# Designing a minibinder against UPF0122 protein SY88_06730

A proline set within a helix is the most distinctive residue of this site on the target, UPF0122 protein SY88_06730 from Bacillota. Its ring shares a nonpolar surface with leucines and aromatic residues, bordered by charged side chains. The binder has 68 residues and three helices. Every structure and binding outcome here comes from computation, with no experimental measurement behind it.

Target sequence: MVSKMTRMGWLYDFYGPLLTERQRELLELYYHHDLSLGEIAEQYAVSRQAVYDTLRRTERLLEDYESRLGLMAKFLRRRRQLERLAALLAEETQGTGDCRLQEARDLVRIMLSGEQE

Starting binder: PPSPAETAEAERGFRAVLAYALRTGAPIETGEKLLEIVAPRLTPEKIAKYRRVLDAGFAERDRRRRAQ

The predicted pose of the binder on its target:
Amino acid sequence: MVSKMTRMGWLYDFYGPLLTERQRELLELYYHHDLSLGEIAEQYAVSRQAVYDTLRRTERLLEDYESRLGLMAKFLRRRRQLERLAALLAEETQGTGDCRLQEARDLVRIMLSGEQE
Amino acid sequence: PPSPAETAEAERGFRAVLAYALRTGAPIETGEKLLEIVAPRLTPEKIAKYRRVLDAGFAERDRRRRAQ
């Protein structure tokens, strides 16, 4: 589970190149530099409502890209697999049984093939 | 119609996101969906170019899978 702020940061990292320059600047000002809608509106000489509408449209665009491309979901799944592999390897130093080594080996094969579950 | 600057920006965006998708092992279908997203901002010549690039990438993946 992640906050909306964290989720928008991930989506921006994946899909920011697909946005226009203005859309990217808007997200950076709002999410990274913590400017208020009023401050952004003043900087761009537009209304607060115009800034809000553009921000919400841009957020919906990022979510639509994720729904169609799935890059964030794939990244998070791979990270969970790596975390599980690390945990299995840490247990291996205790001399635990062969089924944990088998799971670790299976995870490595999955990651090396480029297939993710 | 998109300006030359808009087309160049879209092309850079397409390549950046595609490179990430390939590094993480995303299926070639992801590249096809990405091209669909960006296509309205590209010229027909660029669309045709990137369709050929995607087709070549699929053929290369098949070759590597058979070699393994």
């Amino acid at each position: 589970m992640v906050s909306k702020m964290t989720r928008m940061g991930w989506l921006y990292d994946f899909y920011g190149p697909l946005l226009t320059e203005r859309q990217r600047e808007l997200l950076e000002l709002y999410y990274h530099h913590d400017l208020s809608l009023g401050e952004i509106a003043e900087q761009y000489a537009v209304s607060r409502q115009a800034v809000y509408d553009t921000l919400r449209r841009t957020e919906r665009l990022l979510e639509d890209y994720e729904s169609r491309l799935g890059l964030m979901a794939k990244f998070l799944r791979r990270r969970r697999q790596l975390e599980r592999l690390a945990a299995l390897l840490a247990e291996e130093t205790q001399g635990t049984g062969d089924c944990r080594l088998q799971e670790a080996r299976d995870l490595v094969r999955i990651m090396l093939s480029g297939e993710q579950e | 119609p998109p300006s030359p600057a808009e087309t160049a920006e879209a092309e850079r965006g397409f390549r950046a996101v595609l490179a990430y998708a390939l590094r993480t092992g995303a299926p070639i279908e992801t590249g096809e969906k990405l091209l669909e997203i960006v296509a309205p901002r590209l010229t027909p010549e660029k669309i045709a170019k990137y369709r050929r690039v995607l087709d070549a990438g699929f053929a290369e993946r098949d070759r590597r899978r058979r070699a393994q």

In binder helix 1, Ala16 and Val17 rest on target Pro17, Val17 also meets target Leu18, and Tyr20 lies against target Phe14 and Leu71. In helix 2, Thr30, Leu34 and Ile37 gather around target Leu69. Binder Glu9 and Arg41 supply the polar contacts.

Each trial alters the parent sequence, meaning the best design so far, and its swaps carry forward only if predicted binding improves. Swapped residues always belong to the binder.

## 1. Ala26 to Gln, Gly31 to Ala

Versus the parent sequence, this pair is predicted to bind better, and both swaps carry forward. In the loop after helix 1, Ala26 only grazes target Leu71 and Lys74, whereas the longer Gln26 settles against that leucine. Position 31 makes no lasting contact in either form, though alanine may stabilize helix 2. Either swap could be responsible.

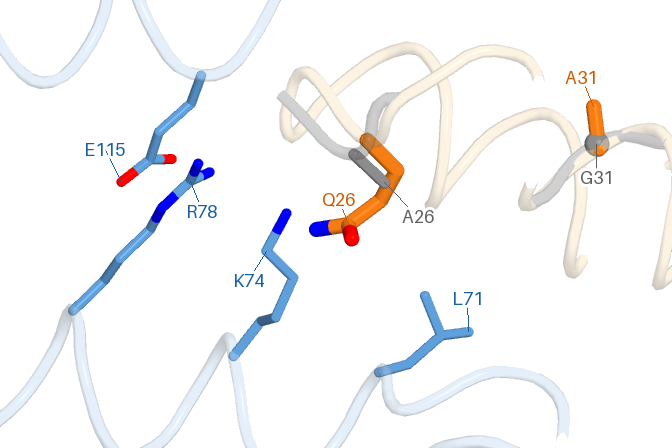
Ala26 to Gln and Gly31 to Ala, with old side chains gray, new ones orange and target residues, including Leu71 and Lys74, blue. Dashes in these pictures mark polar contacts in a single prediction; the discussion ignores those that don't recur across predictions.

## 2. Pro2 to Ile, Thr30 to Asp, Lys33 to Ile

These swaps weaken predicted affinity, despite adding contacts. In helix 2, Asp30 trades threonine's light touch on target Leu69 and Leu71 for a salt bridge to target Lys74, and Ile33 closes onto target Arg68 and Leu69. Binder Glu36 also pairs with that arginine, while position 2 stays clear. The cost of drawing a carboxylate out of water beside leucines may outweigh these gains.

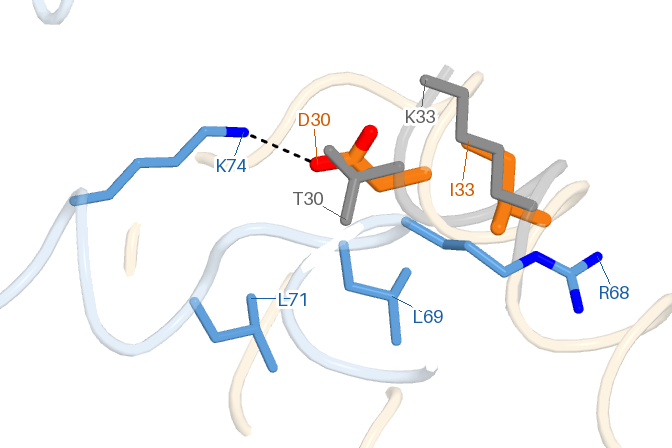
Thr30 to Asp and Lys33 to Ile, with target Arg68, Leu69, Leu71 and Lys74.

## 3. Arg23 to Ala, Gln26 to Asn, Glu36 to Asp

The binder takes three shorter side chains, with essentially no net effect on modelled binding. Asn26 leans on target Lys74 instead of Leu71, and the backbone of binder Gly25 gains a hydrogen bond to that lysine, perhaps in compensation. Position 36 still skims target Arg68, and position 23 stays out of contact. The parent sequence stands.

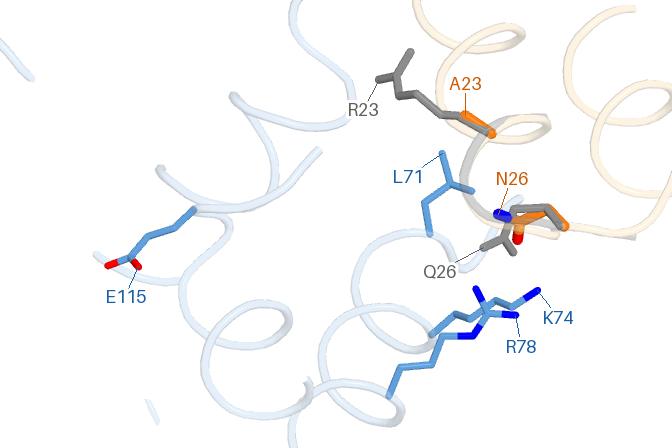
Gln26 to Asn and Arg23 to Ala, with target Leu71 and Lys74.

## 4. Glu9 to His, Thr24 to Lys, Gln26 to Ser

This variant is expected to bind worse than the parent sequence. Glu9, in helix 1, forms a salt bridge with target Arg24 and a hydrogen bond to the backbone of target Glu21. His9 has only a backbone hydrogen bond, to target Leu19. Ser26 and binder Tyr20 both fall short of packing against target Leu71, and the new Lys24 hardly reaches target Lys74. Either set of losses could matter.

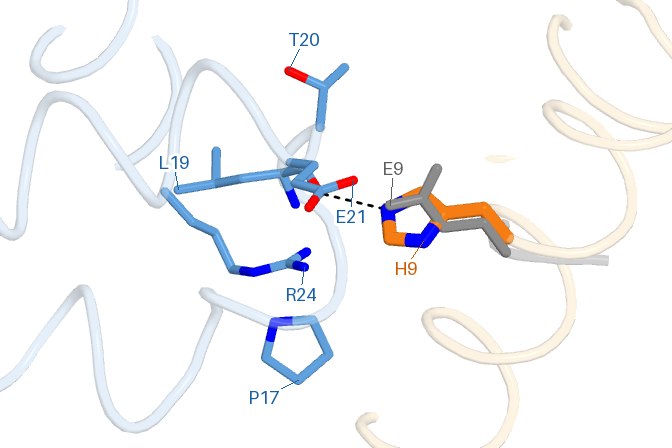
Glu9 to His, with target Leu19, Thr20, Glu21 and Arg24.

## 5. Pro27 to Tyr, Lys33 to Ile, Arg41 to Leu

Together these greatly weaken computed affinity. No reliable bound arrangement emerges, so only the old contacts offer clues. Leucine cannot reproduce the side-chain hydrogen bond from loop residue Arg41 to the backbone of target Leu18. Pro27 merely brushes target Lys74, but its rigid ring may shape the first interhelical loop.

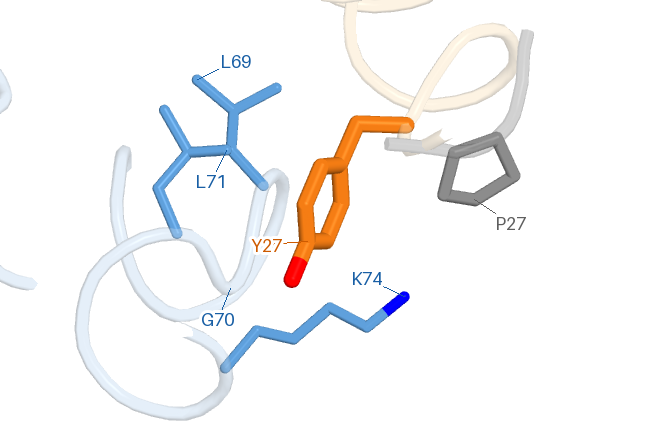
Pro27 to Tyr, laid onto the parent's pose, with target Leu69, Leu71 and Lys74.

## 6. Gln26 to Leu, Thr30 to Asp, Glu45 to Lys

What follows from these swaps is a large predicted impairment, and the binder's placement becomes uncertain. In the parent sequence, Gln26 rests on target Leu71, Thr30 lies beside target Leu69 and Leu71, and Glu45 in helix 3 has no target partner. Asp30 again suggests a charge poorly suited to its neighbours, though it is not tested alone.

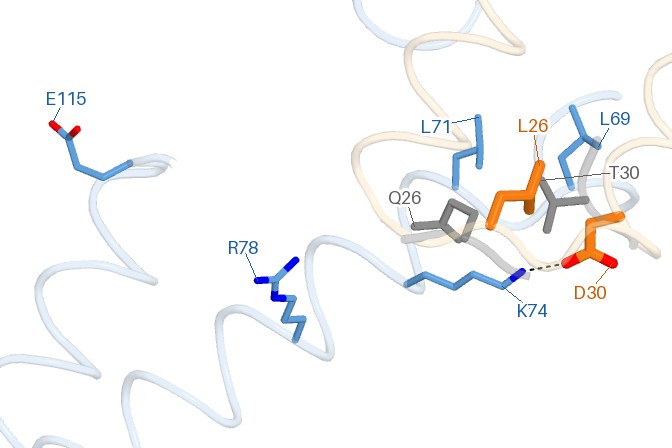
Gln26 to Leu and Thr30 to Asp, with target Leu69, Leu71 and Lys74.

## 7. Lys33 to Ile, Ala39 to Lys

Versus the parent sequence, this pair is predicted to bind about equally well and is not kept. Ile33 fits against target Arg68 and Leu69, which lysine only skims, while position 39 in helix 2 stays off the interface. Closer packing evidently does not guarantee a gain.

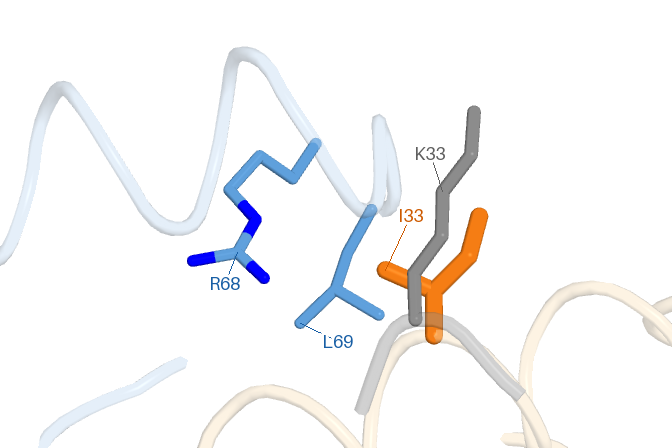
Lys33 to Ile, with target Arg68 and Leu69.

## 8. Thr7 to Gln, Lys33 to Ile, Asp55 to Arg

This set improves predicted affinity and joins the parent sequence. Ile33 packs as in trial 7, and neither position 7 in helix 1 nor position 55 in helix 3 holds a target contact before or after. Binder Glu9 even comes near the like charge of target Glu21. The contacts do not explain the improvement.

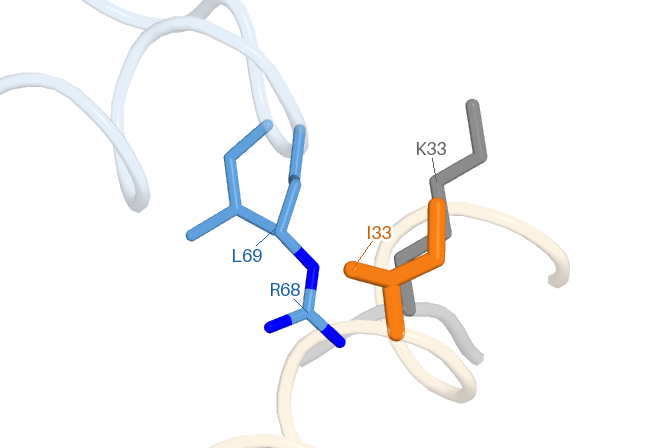
Lys33 to Ile beside target Arg68 and Leu69.

## 9. Val17 to Leu, Gln26 to Gly

With these two swaps, modelled binding is impaired. Leu17 keeps valine's contacts with target Pro17 and Leu18. Gln26, however, now both rests on target Leu71 and hydrogen-bonds to target Lys74, and glycine does neither. That loss is a plausible cause, even though the backbone of binder Thr24 picks up the lysine and binder Ile37 reaches target Leu18.

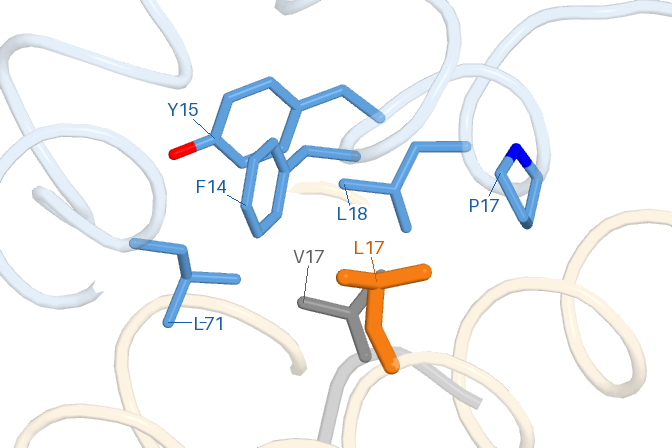
Val17 to Leu, with target Phe14, Pro17 and Leu18.

## 10. Val17 to Phe, Glu36 to Trp, Ile37 to Asp

This variant is predicted to bind far worse than the parent sequence, and it cannot be placed with confidence. Ile37 normally covers target Tyr65, Arg68 and Leu69, a largely nonpolar seat that probably disfavors aspartate. Tryptophan cannot keep Glu36's salt bridge to target Arg68, and Phe17 may crowd target Pro17 and Leu18.

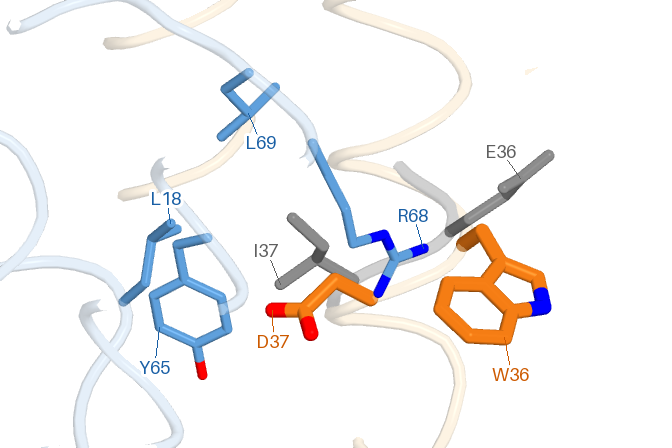
Ile37 to Asp and Glu36 to Trp, laid onto the parent's pose, with target Tyr65, Arg68 and Leu69.

## 11. Val17 to Phe, Gln26 to Ile

The pair sharply weakens expected affinity, leaving no dependable model of the complex. An aromatic ring may be too bulky for valine's place against target Pro17 and Leu18, which would also fit trial 10. But Ile26 lacks the amide with which glutamine bonds to target Lys74, so the two effects cannot be separated.

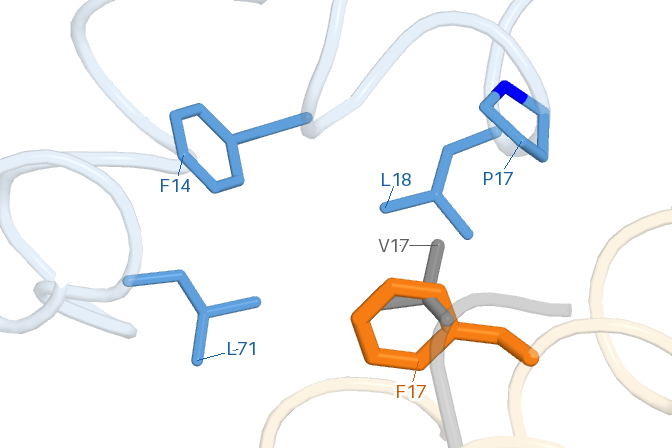
Val17 to Phe, with target Phe14, Pro17, Leu18 and Leu71.

## 12. Glu9 to Arg, Val38 to Ile, Arg41 to Val

The computed consequence of these swaps is impaired binding. Arg9 loses glutamate's bonds to target Glu21 and Arg24, and its positive charge probably suits that arginine poorly. Val41 gives up the hydrogen bond to the backbone of target Leu18, while position 38 in helix 2 grazes that leucine either way. The lost polar contacts are the likeliest explanation.

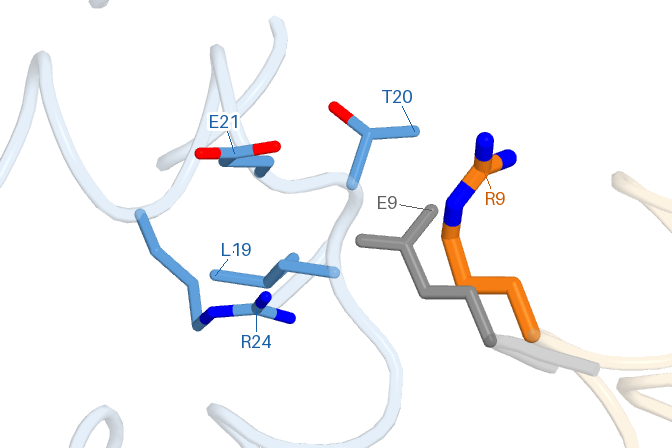
Glu9 to Arg, with target Leu19, Thr20, Glu21 and Arg24.

## 13. Ala19 to Glu, Gln26 to Ala, Ile33 to Arg

Against the parent sequence, this set is modelled as binding far worse. Arg33 loosens isoleucine's fit on target Arg68 and Leu69 and brings a like charge toward the former. Ala26 surrenders glutamine's hold on target Leu71 and Lys74, and binder Tyr20 also slips from that leucine. Position 19 in helix 1 remains out of contact. New packing by binder Thr24 and Thr30 apparently cannot compensate.

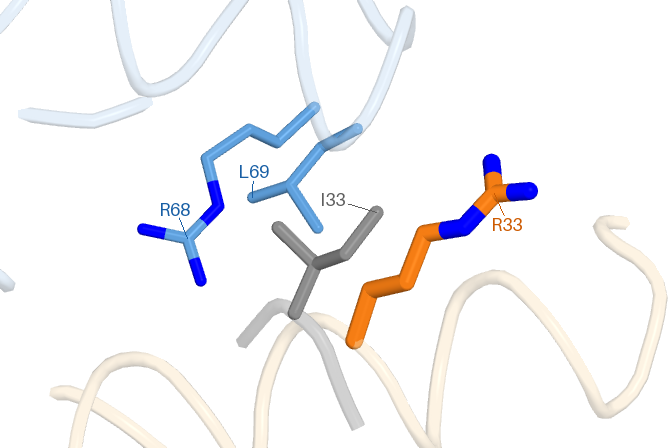
Ile33 to Arg, with target Arg68 and Leu69.

## 14. Gln26 to Ala, Ile33 to Arg, Arg55 to Glu

These swaps greatly weaken predicted affinity. Ala26 and Arg33 lose the same contacts as in trial 13, and position 55 still has no target partner. Since the third swap differs between the two trials, the shared pair is the probable cause.

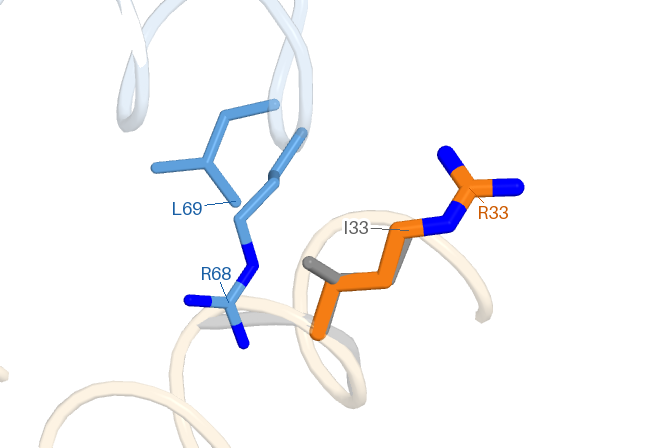
Ile33 to Arg, with the old binder laid onto the new pose beside target Arg68 and Leu69.

## 15. Ala16 to Ile, Val17 to Arg, Thr30 to Ile

The binder takes three larger side chains, and severe impairment of modelled binding follows. Ile16 stays on target Pro17, and Ile30 sits closer to target Leu69. Arg17 leaves the proline, keeps target Leu18 and hydrogen-bonds to the backbone of target Phe14. One such bond may not repay the cost of placing a charge on this nonpolar surface, although crowding by either isoleucine is also possible.

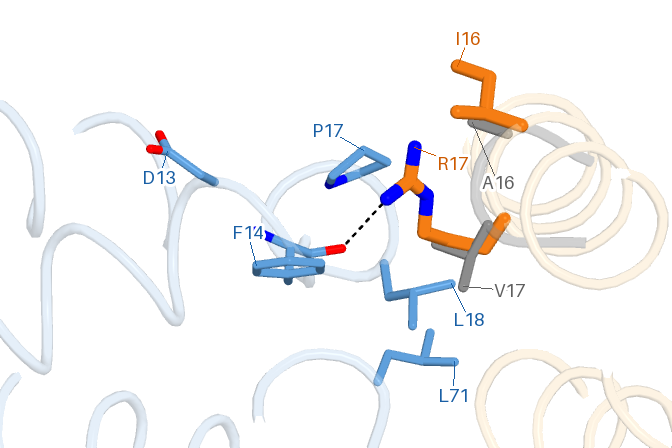
Val17 to Arg and Ala16 to Ile, with target Phe14, Pro17 and Leu18.

## 16. Tyr20 to Trp, Ile37 to Asp, Arg41 to Phe

Versus the parent sequence, this variant is expected to bind far worse, and its contacts are too uncertain to read. Trp20 enlarges the ring facing target Phe14 and Leu71, Asp37 puts charge where isoleucine meets target Tyr65 and Leu69, and Phe41 has no side-chain donor for the backbone of target Leu18. Any of these could contribute.

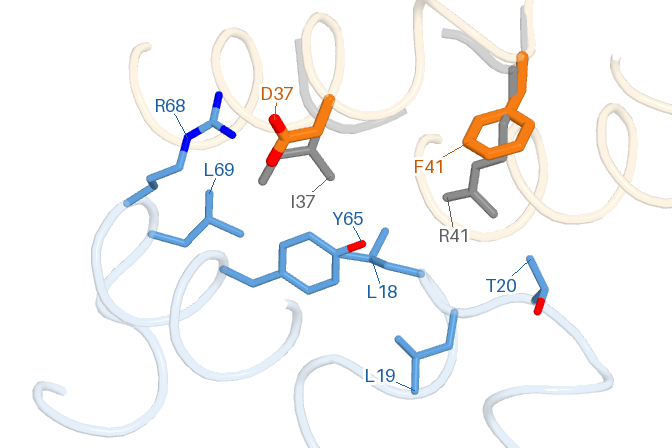
Ile37 to Asp and Arg41 to Phe, laid onto the parent's pose, with target Leu18, Tyr65, Arg68 and Leu69.

## 17. Pro4 to Glu, Ala21 to Met, Ile33 to Thr

This set improves computed affinity, and all three swaps carry forward. Ala21 in helix 1 has no stable contact, whereas the long, flexible Met21 reaches target Leu69 and Leu71. Thr33 preserves the packing against target Arg68 and Leu69, and position 4 stays off the interface. Binder Thr30 settles onto target Leu69 as binder Val17 eases off target Pro17. Methionine's added nonpolar contact is a reasonable explanation, but is not isolated.

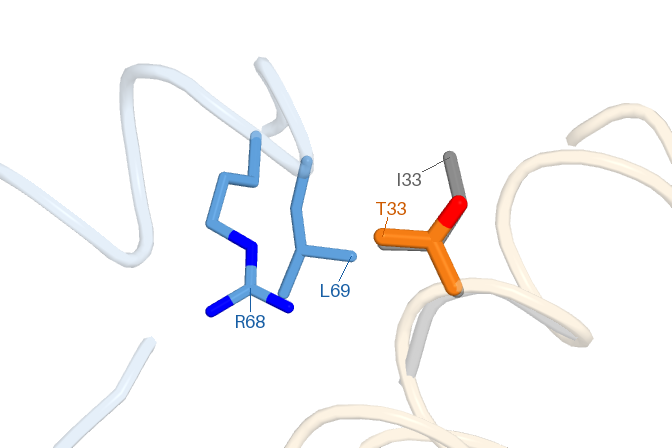
Ile33 to Thr, with the old binder laid onto the new pose beside target Arg68 and Leu69.

## 18. Met21 to Ala, Gln26 to Ala, Ala31 to Gly

Three positions return to their starting residues, and predicted binding is impaired. Ala21 only brushes target Leu71, and Ala26 loses both that leucine and the hydrogen bond to target Lys74. Binder Tyr20 and Thr30 also loosen from target Leu71 and Leu69 respectively, while position 31 remains out of contact. Covering these two leucines appears to matter.

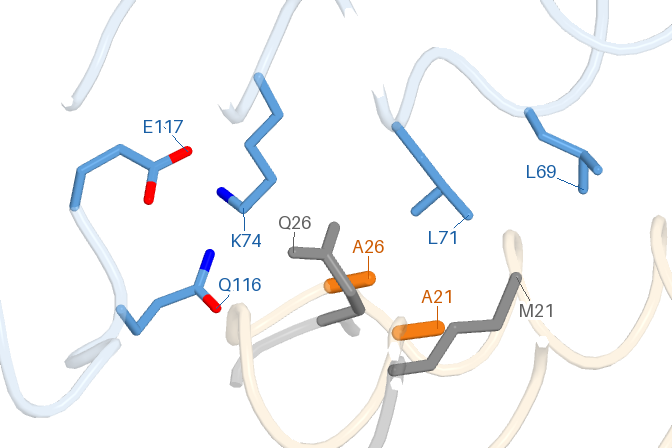
Gln26 to Ala and Met21 to Ala, with target Leu69, Leu71 and Lys74.

## What this target wants from a binder

The best design comes from trial 17 and is predicted to bind far better than the start, with a confidently modelled interface. It carries Pro4 to Glu, Thr7 to Gln, Ala21 to Met, Ala26 to Gln, Gly31 to Ala, Lys33 to Thr and Asp55 to Arg.

Final binder: PPSEAEQAEAERGFRAVLAYMLRTGQPIETAETLLEIVAPRLTPEKIAKYRRVLRAGFAERDRRRRAQ

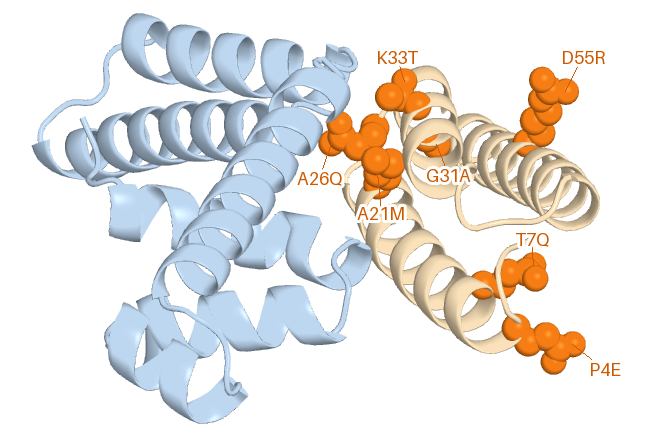
The final complex, with the target pale blue, the binder pale orange and side chains that differ from the start as orange spheres.

The predictions favor uncharged, mostly nonpolar side chains across the middle of the site. Compact Ala16 and Val17 meet target Pro17 and Leu18, and aromatic Tyr20 spans target Phe14 and Leu71. Met21 reaches target Leu69 and Leu71, while Thr30, Leu34 and Ile37 surround target Leu69. At binder position 33, either threonine or isoleucine fits against target Arg68 and Leu69.

At the edges, they favor matched polar groups: acidic Glu9 for target Arg24, the donor Arg41 for the backbone of target Leu18, and an amide at position 26 beside target Leu71 and Lys74.

They disfavor aspartate at binder positions 30 and 37, arginine at 17 and 33, phenylalanine at 17, very small residues at 26, and loss of Glu9 or Arg41. Because every trial combines swaps, these preferences are inferred from recurring patterns.